# Fitting a minibinder to a bacterial prolyl isomerase

How does a small protein grip a surface where oily and aromatic side chains sit among charged and polar ones? It has to cover the former without leaving the latter short of partners. That is the problem posed by this site on a bacterial peptidyl-prolyl cis-trans isomerase, the target of a 77-residue minibinder. Every structure and binding effect described here is a computational prediction, not a measurement.

Target sequence: MSAVRIEMQIEQSGDEWGRIVLELDEEAAPETVKNFLAYVDDGFFDGTIFHRVIPNFMIQGGGYTSVNEYKSEGLRPPIRNEAANGLKNERGTIAMARTSDPHSATSQFFINVADNAMLDHPGHDNWGYAVFGRVVEGMDVVDRIKDVETQPNPQMGENSQPVNPPRIKKAARVS

Starting binder: MSLEEQLLEIIRSLFADEDVSFKKVAKGLSKFFKENGLSLKDAKRIYILYIAASEGLNKEERKKELEMIVRAFFKNR

Modelled complex:
């Protein structure tokens, strides 16, 4: 009741990898958590992949159903950036992905697999990246995702696109 | 000319090329840091933040972000 927990069931090509359980900080990041829960309750993350993976940095998902298919239907308006909340981009934390506009986050998120202090408020743009929770179970599943085989991203040339992306089979509140 | 301004000029030169790639940026940062006795670990930090901030951006937007990252790096040293 004081803490909100979300589970993500992870699979790759039908092989179940286990679950990632997140604990979300409604007090520190109320608008971010409200937004994230709305996507969970909508089933928006179901079938989305971890489409961008950099093993000494982070894993990113929640916006693509395949490496070539951006999920735009069901997107909610962007939220304001809550990075000034005092939470740090440490290994195991979850934060919102965004564009160069600090207030552009919608559905995409990343899980830090290293301590990424350079992302913390005030960052390079007086904002940084808004942490809104942490992994409380399944960091081994996160570490498995971070180590998948990758290839260069065709749009950016970055070696971060999984050859066979792990998928969120289902995201749901933990009761 | 400060190290900050020297690096900003290198970035502007890199982005004058229509074919500027993430690898070219990484090499430019590493070369500058090595040549000036700066930590290659810090060059990597700048590069990682650049790739984090660059998703979905065109070339000119990526240049702007990298310049901001460089300015913040030298301001906070």
């Amino acid at each position: 009741m004081s803490a909100v927990r979300i589970e993500m069931q992870i699979e790759q090509s039908g092989d179940e990898w286990g679950r990632i359980v997140l604990e979300l900080d409604e007090e520190a990041a109320p608008e971010t958590v409200k937004n994230f829960l709305a996507y969970v309750d909508d089933g928006f993350f179901d079938g989305t992949i971890f489409h961008r993976v950099i093993p000494n940095f982070m894993i990113q998902g929640g916006g693509y159903t395949s490496v070539n298919e951006y999920k735009s239907e069901g997107l909610r308006p962007p939220i304001r950036n809550e990075a000034a909340n005092g939470l740090k981009n440490e290994r195991g934390t979850i934060a919102m992905a965004r564009t160069s506009d600090p207030h552009s986050a919608t559905s995409q998120f990343f899980i830090n697999v290293a301590d990424n202090a350079m992302l913390d408020h005030p960052g390079h743009d007086n904002w940084g990246y808004a942490v809104f929770g942490r992994v409380v179970e399944g960091m081994d599943v996160v570490d498995r995702i971070k180590d998948v085989e990758t290839q260069p991203n065709p749009q950016m040339g970055e070696n971060s696109q999984p050859v066979n992306p792990p998928r969120i089979k289902k995201a749901a509140r933990v009761s | 000319m400060s190290l900050e301004e020297q690096l900003l000029e290198i970035i502007r030169s890199l982005f004058a090329d229509e074919d500027v790639s993430f690898k070219k940026v990484a090499k430019g940062l590493s070369k500058f840091f090595k040549e000036n006795g700066l930590s290659l670990k810090d060059a990597k930090r700048i590069y990682i933040l650049y790739i984090a901030a660059s998703e979905g951006l065109n070339k000119e937007e990526r240049k702007k972000e990298l310049e901001m990252i460089v300015r913040a790096f030298f301001k906070n040293r």

Each design makes one or more replacements in the best binder so far and is compared with it.

## Design 1: L57M

Binder L57 lies in a loop, and its contacts are unknown because the starting design cannot be placed reliably on the target. Is the L57M variant likely to gain or lose affinity?

Result: Likely neither; predicted affinity holds. The binding position remains uncertain, so there are no contacts to interpret. The starting design stays.

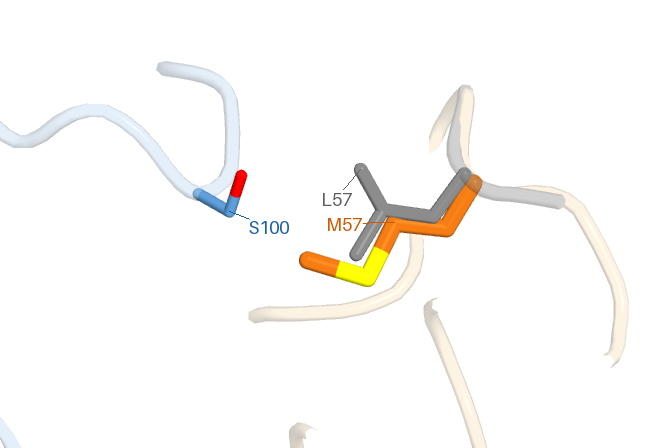
L57M near target S100, with the old side chain gray, the new one orange and the target's residues blue. In every panel, a dashed line is a polar contact in that particular model; the text goes by what most predictions agree on, which may be fewer bonds.

## Design 2: A52F

Binder A52, in helix 3, likewise has no contacts that can be assigned. Should its replacement by phenylalanine be kept or tossed?

Result: Keep; predicted binding improves greatly. Binder F52 nestles against target F57, M58, F110, L119 and Y129, and its backbone hydrogen-bonds to target R52. The ring probably anchors the binder by filling a hydrophobic pocket that alanine's methyl group cannot. This becomes the best design so far.

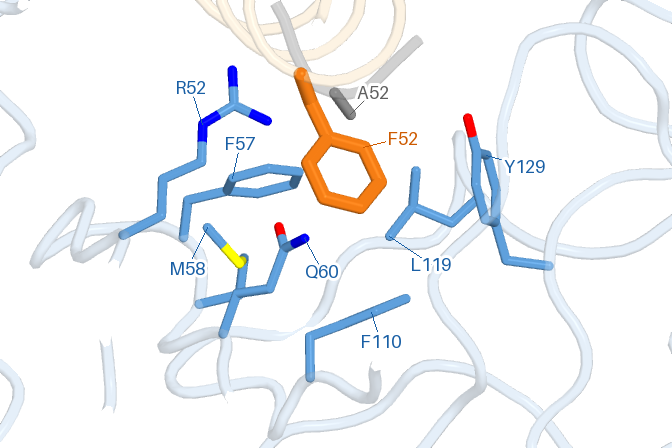
A52F among target R52, F57, M58, F110, L119 and Y129.

## Design 3: F22T

Binder F22, in helix 2, rests against target M156. Does threonine here confer improved recognition of the target?

Result: Yes, predicted recognition improves, and F22T is carried forward. T22 still touches target M156 and adds a hydrogen bond to its backbone. Binder Y50 and S54 now reach that methionine too, and binder E55 settles against target R52. A smaller residue may let the surfaces close together.

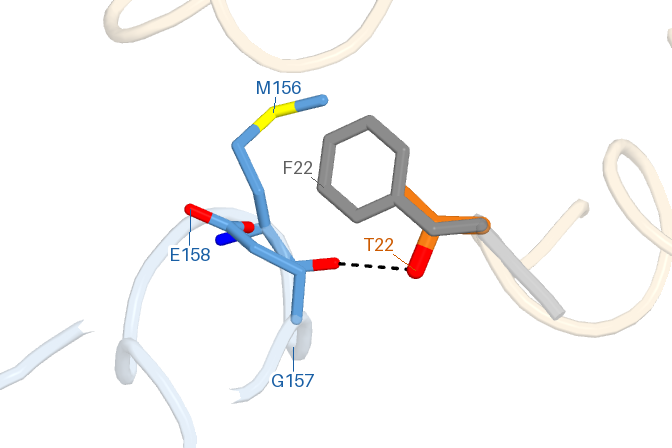
F22T beside target M156, G157 and E158.

## Design 4: I11V, T22A, F52L and M68I

In the binder, I11 of helix 1 makes no lasting target contact, T22 bonds to target M156, F52 fills the pocket, and M68 of helix 4 touches target H124. Is this combination likely to gain or lose affinity?

Result: It is predicted to lose a great deal, and is dropped. The binder shifts, and its L52 misses target M58 and F110. Binder A22 bonds to target M156 backbone to backbone, I68 meets target D125, and V11 stays clear. Poorer pocket filling is a plausible cause, though this design isolates no single replacement.

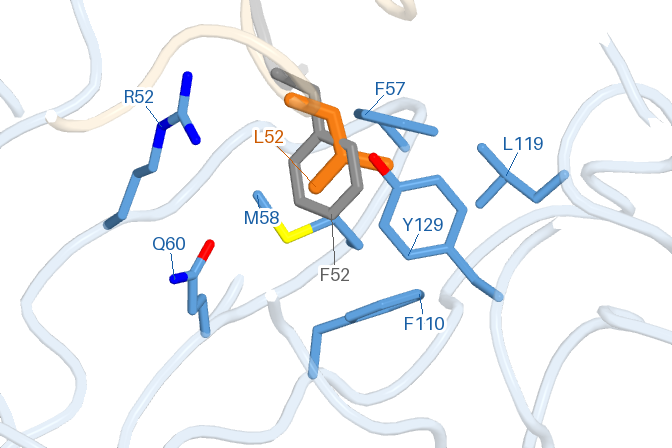
F52L with target F57, M58, F110, L119 and Y129.

## Design 5: R45N, E55Q, R62E and E65M

Binder R45, in helix 3, grazes target M118, and loop residue E55 forms a salt bridge with target R52. In helix 4, R62 touches target M156 and E65 hydrogen-bonds to target H124. For binding, should these replacements be kept or tossed?

Result: Either; predicted binding is about the same, and the best design so far stays. Binder Q55 hydrogen-bonds to target R52, perhaps making up for the salt bridge. N45 meets target M118, E62 still touches target M156, and M65 only brushes target S100 and H124. The original charges seem dispensable, at least as a group.

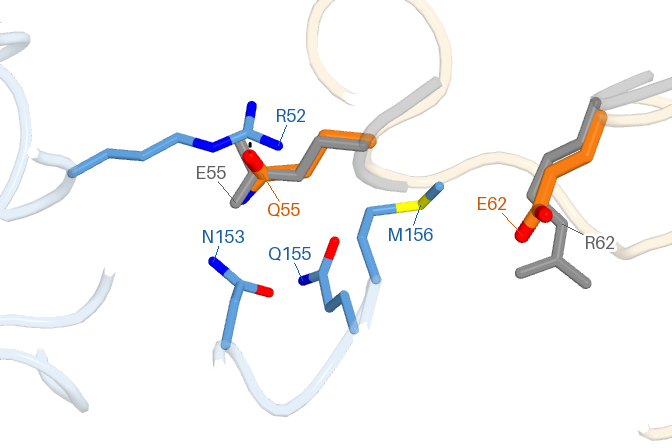
E55Q and R62E near target R52, N153, Q155 and M156.

## Design 6: I48L

Binder I48, in helix 3, leans on target F57. Does its isomer, leucine, improve recognition?

Result: No; predicted recognition is essentially unaffected, and the replacement is not adopted here. L48 covers the same ring, suggesting that either hydrophobic shape serves. Binder F52 loses its backbone hydrogen bond to target R52 at no evident net cost.

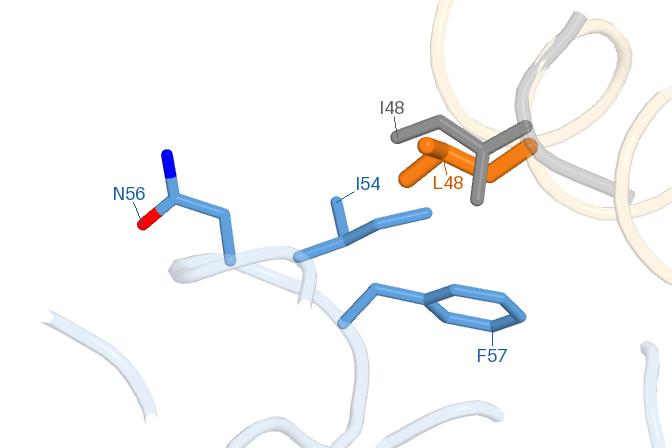
I48L beside target I54, N56 and F57.

## Design 7: R45V, I51H, R62T and A72N

Binder I51, in helix 3, touches target I54 and E158, while its backbone bonds to target R52. Binder R45 skims target M118, R62 touches target M156, and A72 of helix 4 meets target H124. Is affinity likely to rise or fall with these replacements?

Result: Predicted affinity falls sharply, and the set is discarded. Binder H51 adds a hydrogen bond to target E158, N72 bonds to the backbone of target H124, and V45 lies against target M118. However, binder T62, Y50 and S54 all lose contact with target M156. New hydrogen bonds apparently fail to repay lost packing, though the blame cannot be apportioned.

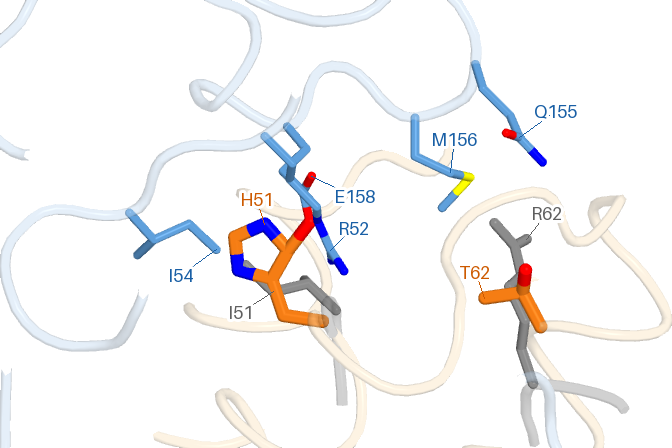
I51H and R62T with target R52, I54, M156 and E158.

## Design 8: T22A

Binder T22 touches target M156 and hydrogen-bonds to its backbone. Should alanine, which has no hydroxyl, be kept or tossed?

Result: Either; computed binding hardly changes, so T22 stays. A22 bonds to target M156 through its own backbone and also touches target E158. Threonine's advantage over phenylalanine therefore seems to lie more in its size than in its hydroxyl.

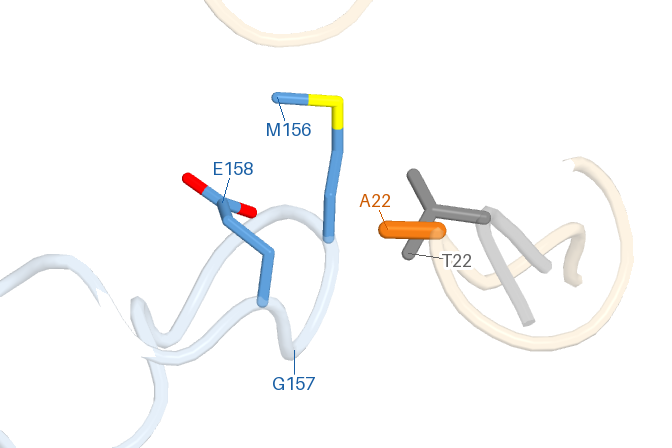
T22A beside target M156, G157 and E158.

## Design 9: E4L, T22H, R45A and N58D

Binder E4, in helix 1, and N58, in a loop, have no persistent target partners. T22 bonds to target M156, and R45 grazes target M118. Does this combination improve recognition?

Result: No, predicted recognition becomes far worse, and nothing is carried forward. The replaced positions keep much the same contacts, but binder Y50 and S54 leave target M156, and binder G56 loses its backbone bond to target Q155. Bulky H22 may hold this target loop away, as F22 seems to, although the other replacements could contribute.

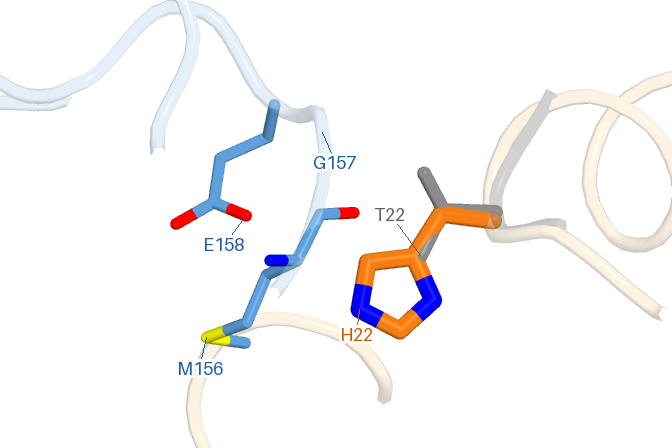
T22H beside target M156, G157 and E158.

## Design 10: A53M

Binder A53, in helix 3, lies just within reach of target H124 and Y129. Is the longer methionine likely to gain or lose affinity?

Result: A large loss is predicted, so A53 stays. M53 presses against both residues, but binder L49 parts from target M118, G56 from target Q155, and L57 from target S100. The gap is probably too narrow for methionine, which then acts as a wedge.

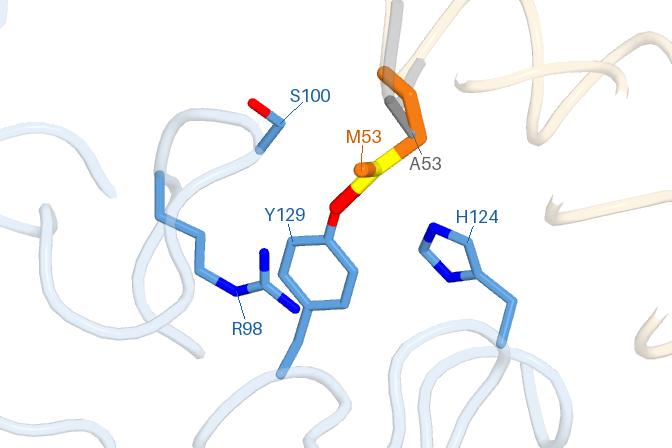
A53M among target R98, S100, H124 and Y129.

## Design 11: I51N

The side chain of binder I51 lies against target I54 and E158. Should asparagine, similar in size but polar, be kept or tossed?

Result: Toss; predicted binding worsens. N51 retains the backbone bond to target R52 and the contact with target E158, but loses target I54. An amide is presumably a poor partner for that hydrocarbon side chain.

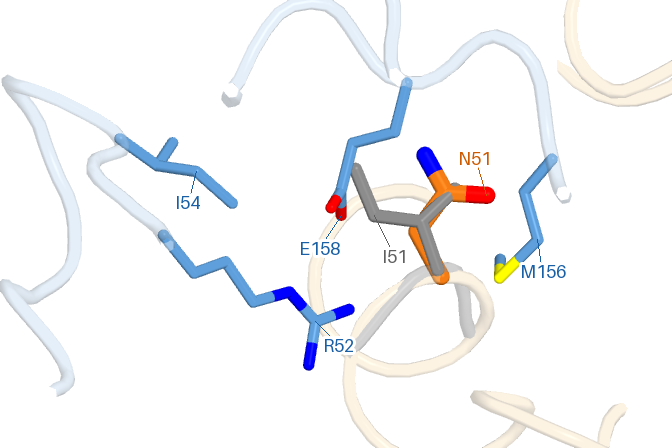
I51N with target R52, I54, M156 and E158.

## Design 12: F52L

Binder F52 contacts target F57, M58, F110, L119 and Y129. Does leucine, now as the only replacement, improve recognition?

Result: No, modelled recognition is far worse, and F52 stays. L52 reaches neither target M58 nor F110, and the backbone bond to target R52 goes. Hydrophobicity alone appears insufficient without the ring's reach. This replacement could by itself account for the loss in design 4.

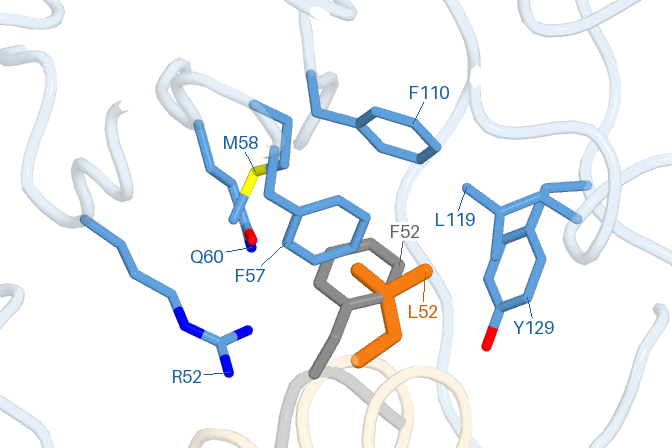
F52L among target R52, F57, M58, F110, L119 and Y129.

## Design 13: I69Y

Binder I69, in helix 4, sits against target H124. Is a tyrosine there likely to raise or lower affinity?

Result: It is expected to lower affinity greatly, so I69 remains. Y69 still touches target H124, but across the interface binder T22 and G56 lose their hydrogen bonds to the target, and Y50 leaves target M156. The larger ring may push the binder out of its best fit.

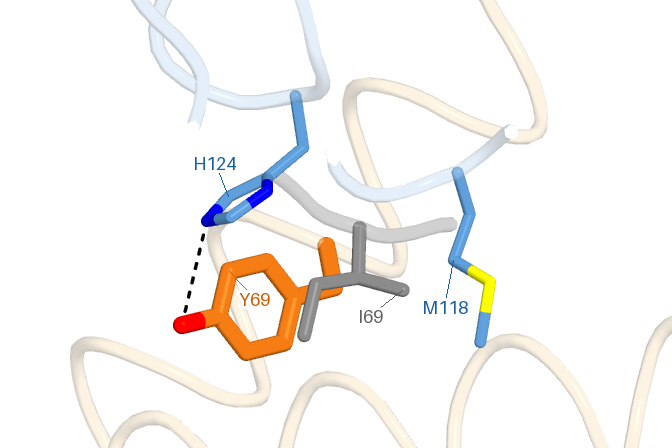
I69Y near target M118 and H124.

## Design 14: I48L, L49V, E55N and A72H

Binder I48 touches target F57, and its helix 3 neighbour L49 touches target M118 and H124. Binder E55 pairs with the charge of target R52, and A72 meets target H124. Should this set be kept or tossed?

Result: Keep; predicted binding improves, making this the best design so far. Binder L48 stays on target F57, and V49 contacts target M118 and L119. N55 gives up the salt bridge but still touches target R52 and hydrogen-bonds to target Q155. H72 adds a hydrogen bond to the backbone of target G123, while binder F52 loses its backbone bond.

A better fit around the pocket's rim may explain the gain. I48L alone is neutral, which points toward the other replacements without singling one out.

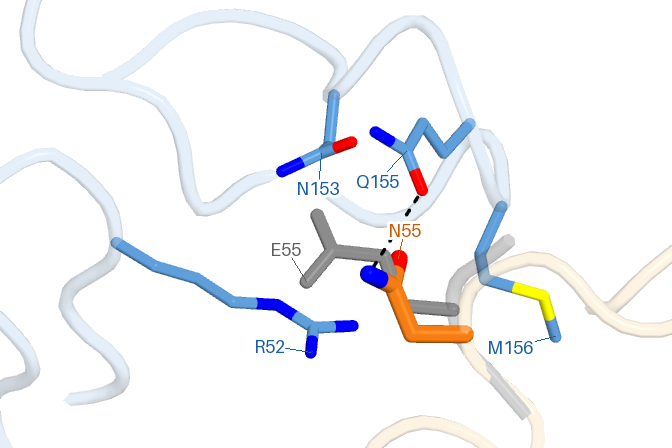
E55N near target R52, N153, Q155 and M156.

## Design 15: E65S

Binder E65 lies against target H124 and hydrogen-bonds to it. Does the shorter serine improve recognition?

Result: No; predicted recognition is about the same, and E65 stays. S65 only brushes target H124, while binder M68 picks up target D125. The lost hydrogen bond may be worth little because water can take its place.

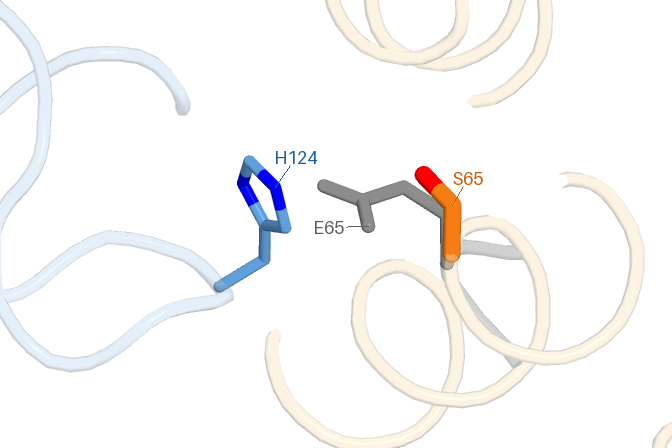
E65S beside target H124.

## Design 16: I51N

With its neighbours changed, binder I51 still touches target I54 and E158. Is I51N likely to gain or lose affinity in this setting?

Result: It is predicted to lose affinity, and I51 stays. N51 keeps only its backbone bond to target R52, and binder Y50 and S54 separate from target M156. The same outcome in both settings suggests that this position needs hydrophobic packing.

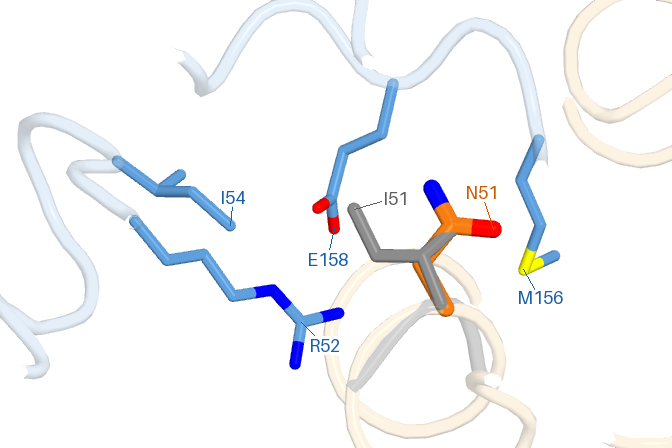
I51N beside target R52, I54, M156 and E158.

## Design 17: M68E

Binder M68 rests on target H124. Should a negatively charged glutamate here be kept or tossed?

Result: Either; predicted binding is little changed, so M68 is retained. E68 touches the same histidine, which suggests that this contact does not depend on a hydrophobic side chain.

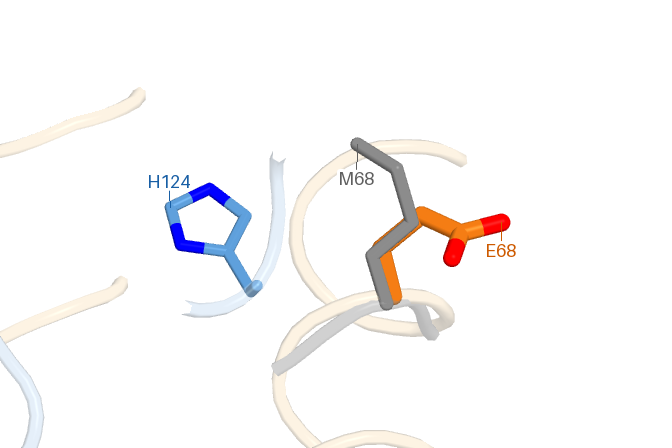
M68E beside target H124.

## What this target wants from a binder

The best design overall is design 14, carrying F22T, I48L, L49V, A52F, E55N and A72H. It is predicted to bind far better than the start, and its interface is modelled with confidence.

Final binder: MSLEEQLLEIIRSLFADEDVSTKKVAKGLSKFFKENGLSLKDAKRIYLVYIFASNGLNKEERKKELEMIVRHFFKNR

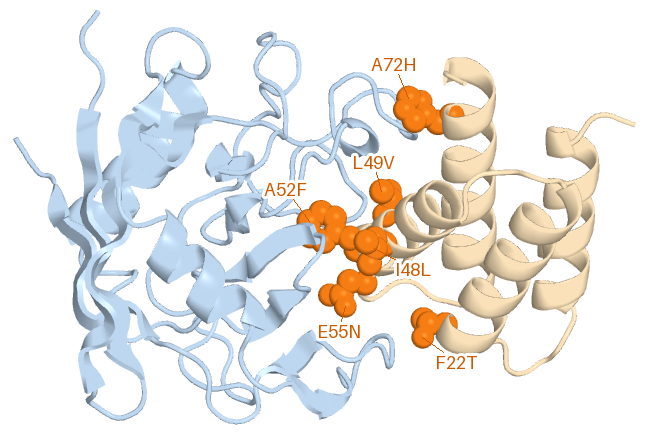
The whole final complex, with the target pale blue, the binder pale orange and the side chains that differ from the start as orange spheres.

Above all, the predictions favor phenylalanine at binder position 52, in the pocket formed by target F57, M58, F110, L119 and Y129. Around it they favor aliphatic side chains: isoleucine at 51 against target I54, leucine or isoleucine at 48 against target F57, and isoleucine at 69 against target H124. A small residue at 22, threonine or alanine, appears to let binder Y50 and S54 close on target M156. Binder V49 and the hydrogen-bonding N55 and H72 are favored as a group, while positions 65 and 68 are more tolerant.

The predictions argue against alanine or leucine at binder position 52, asparagine at 51, and added bulk at 22, 53 or 69. They favor a new contact only when the rest of the interface can stay well seated.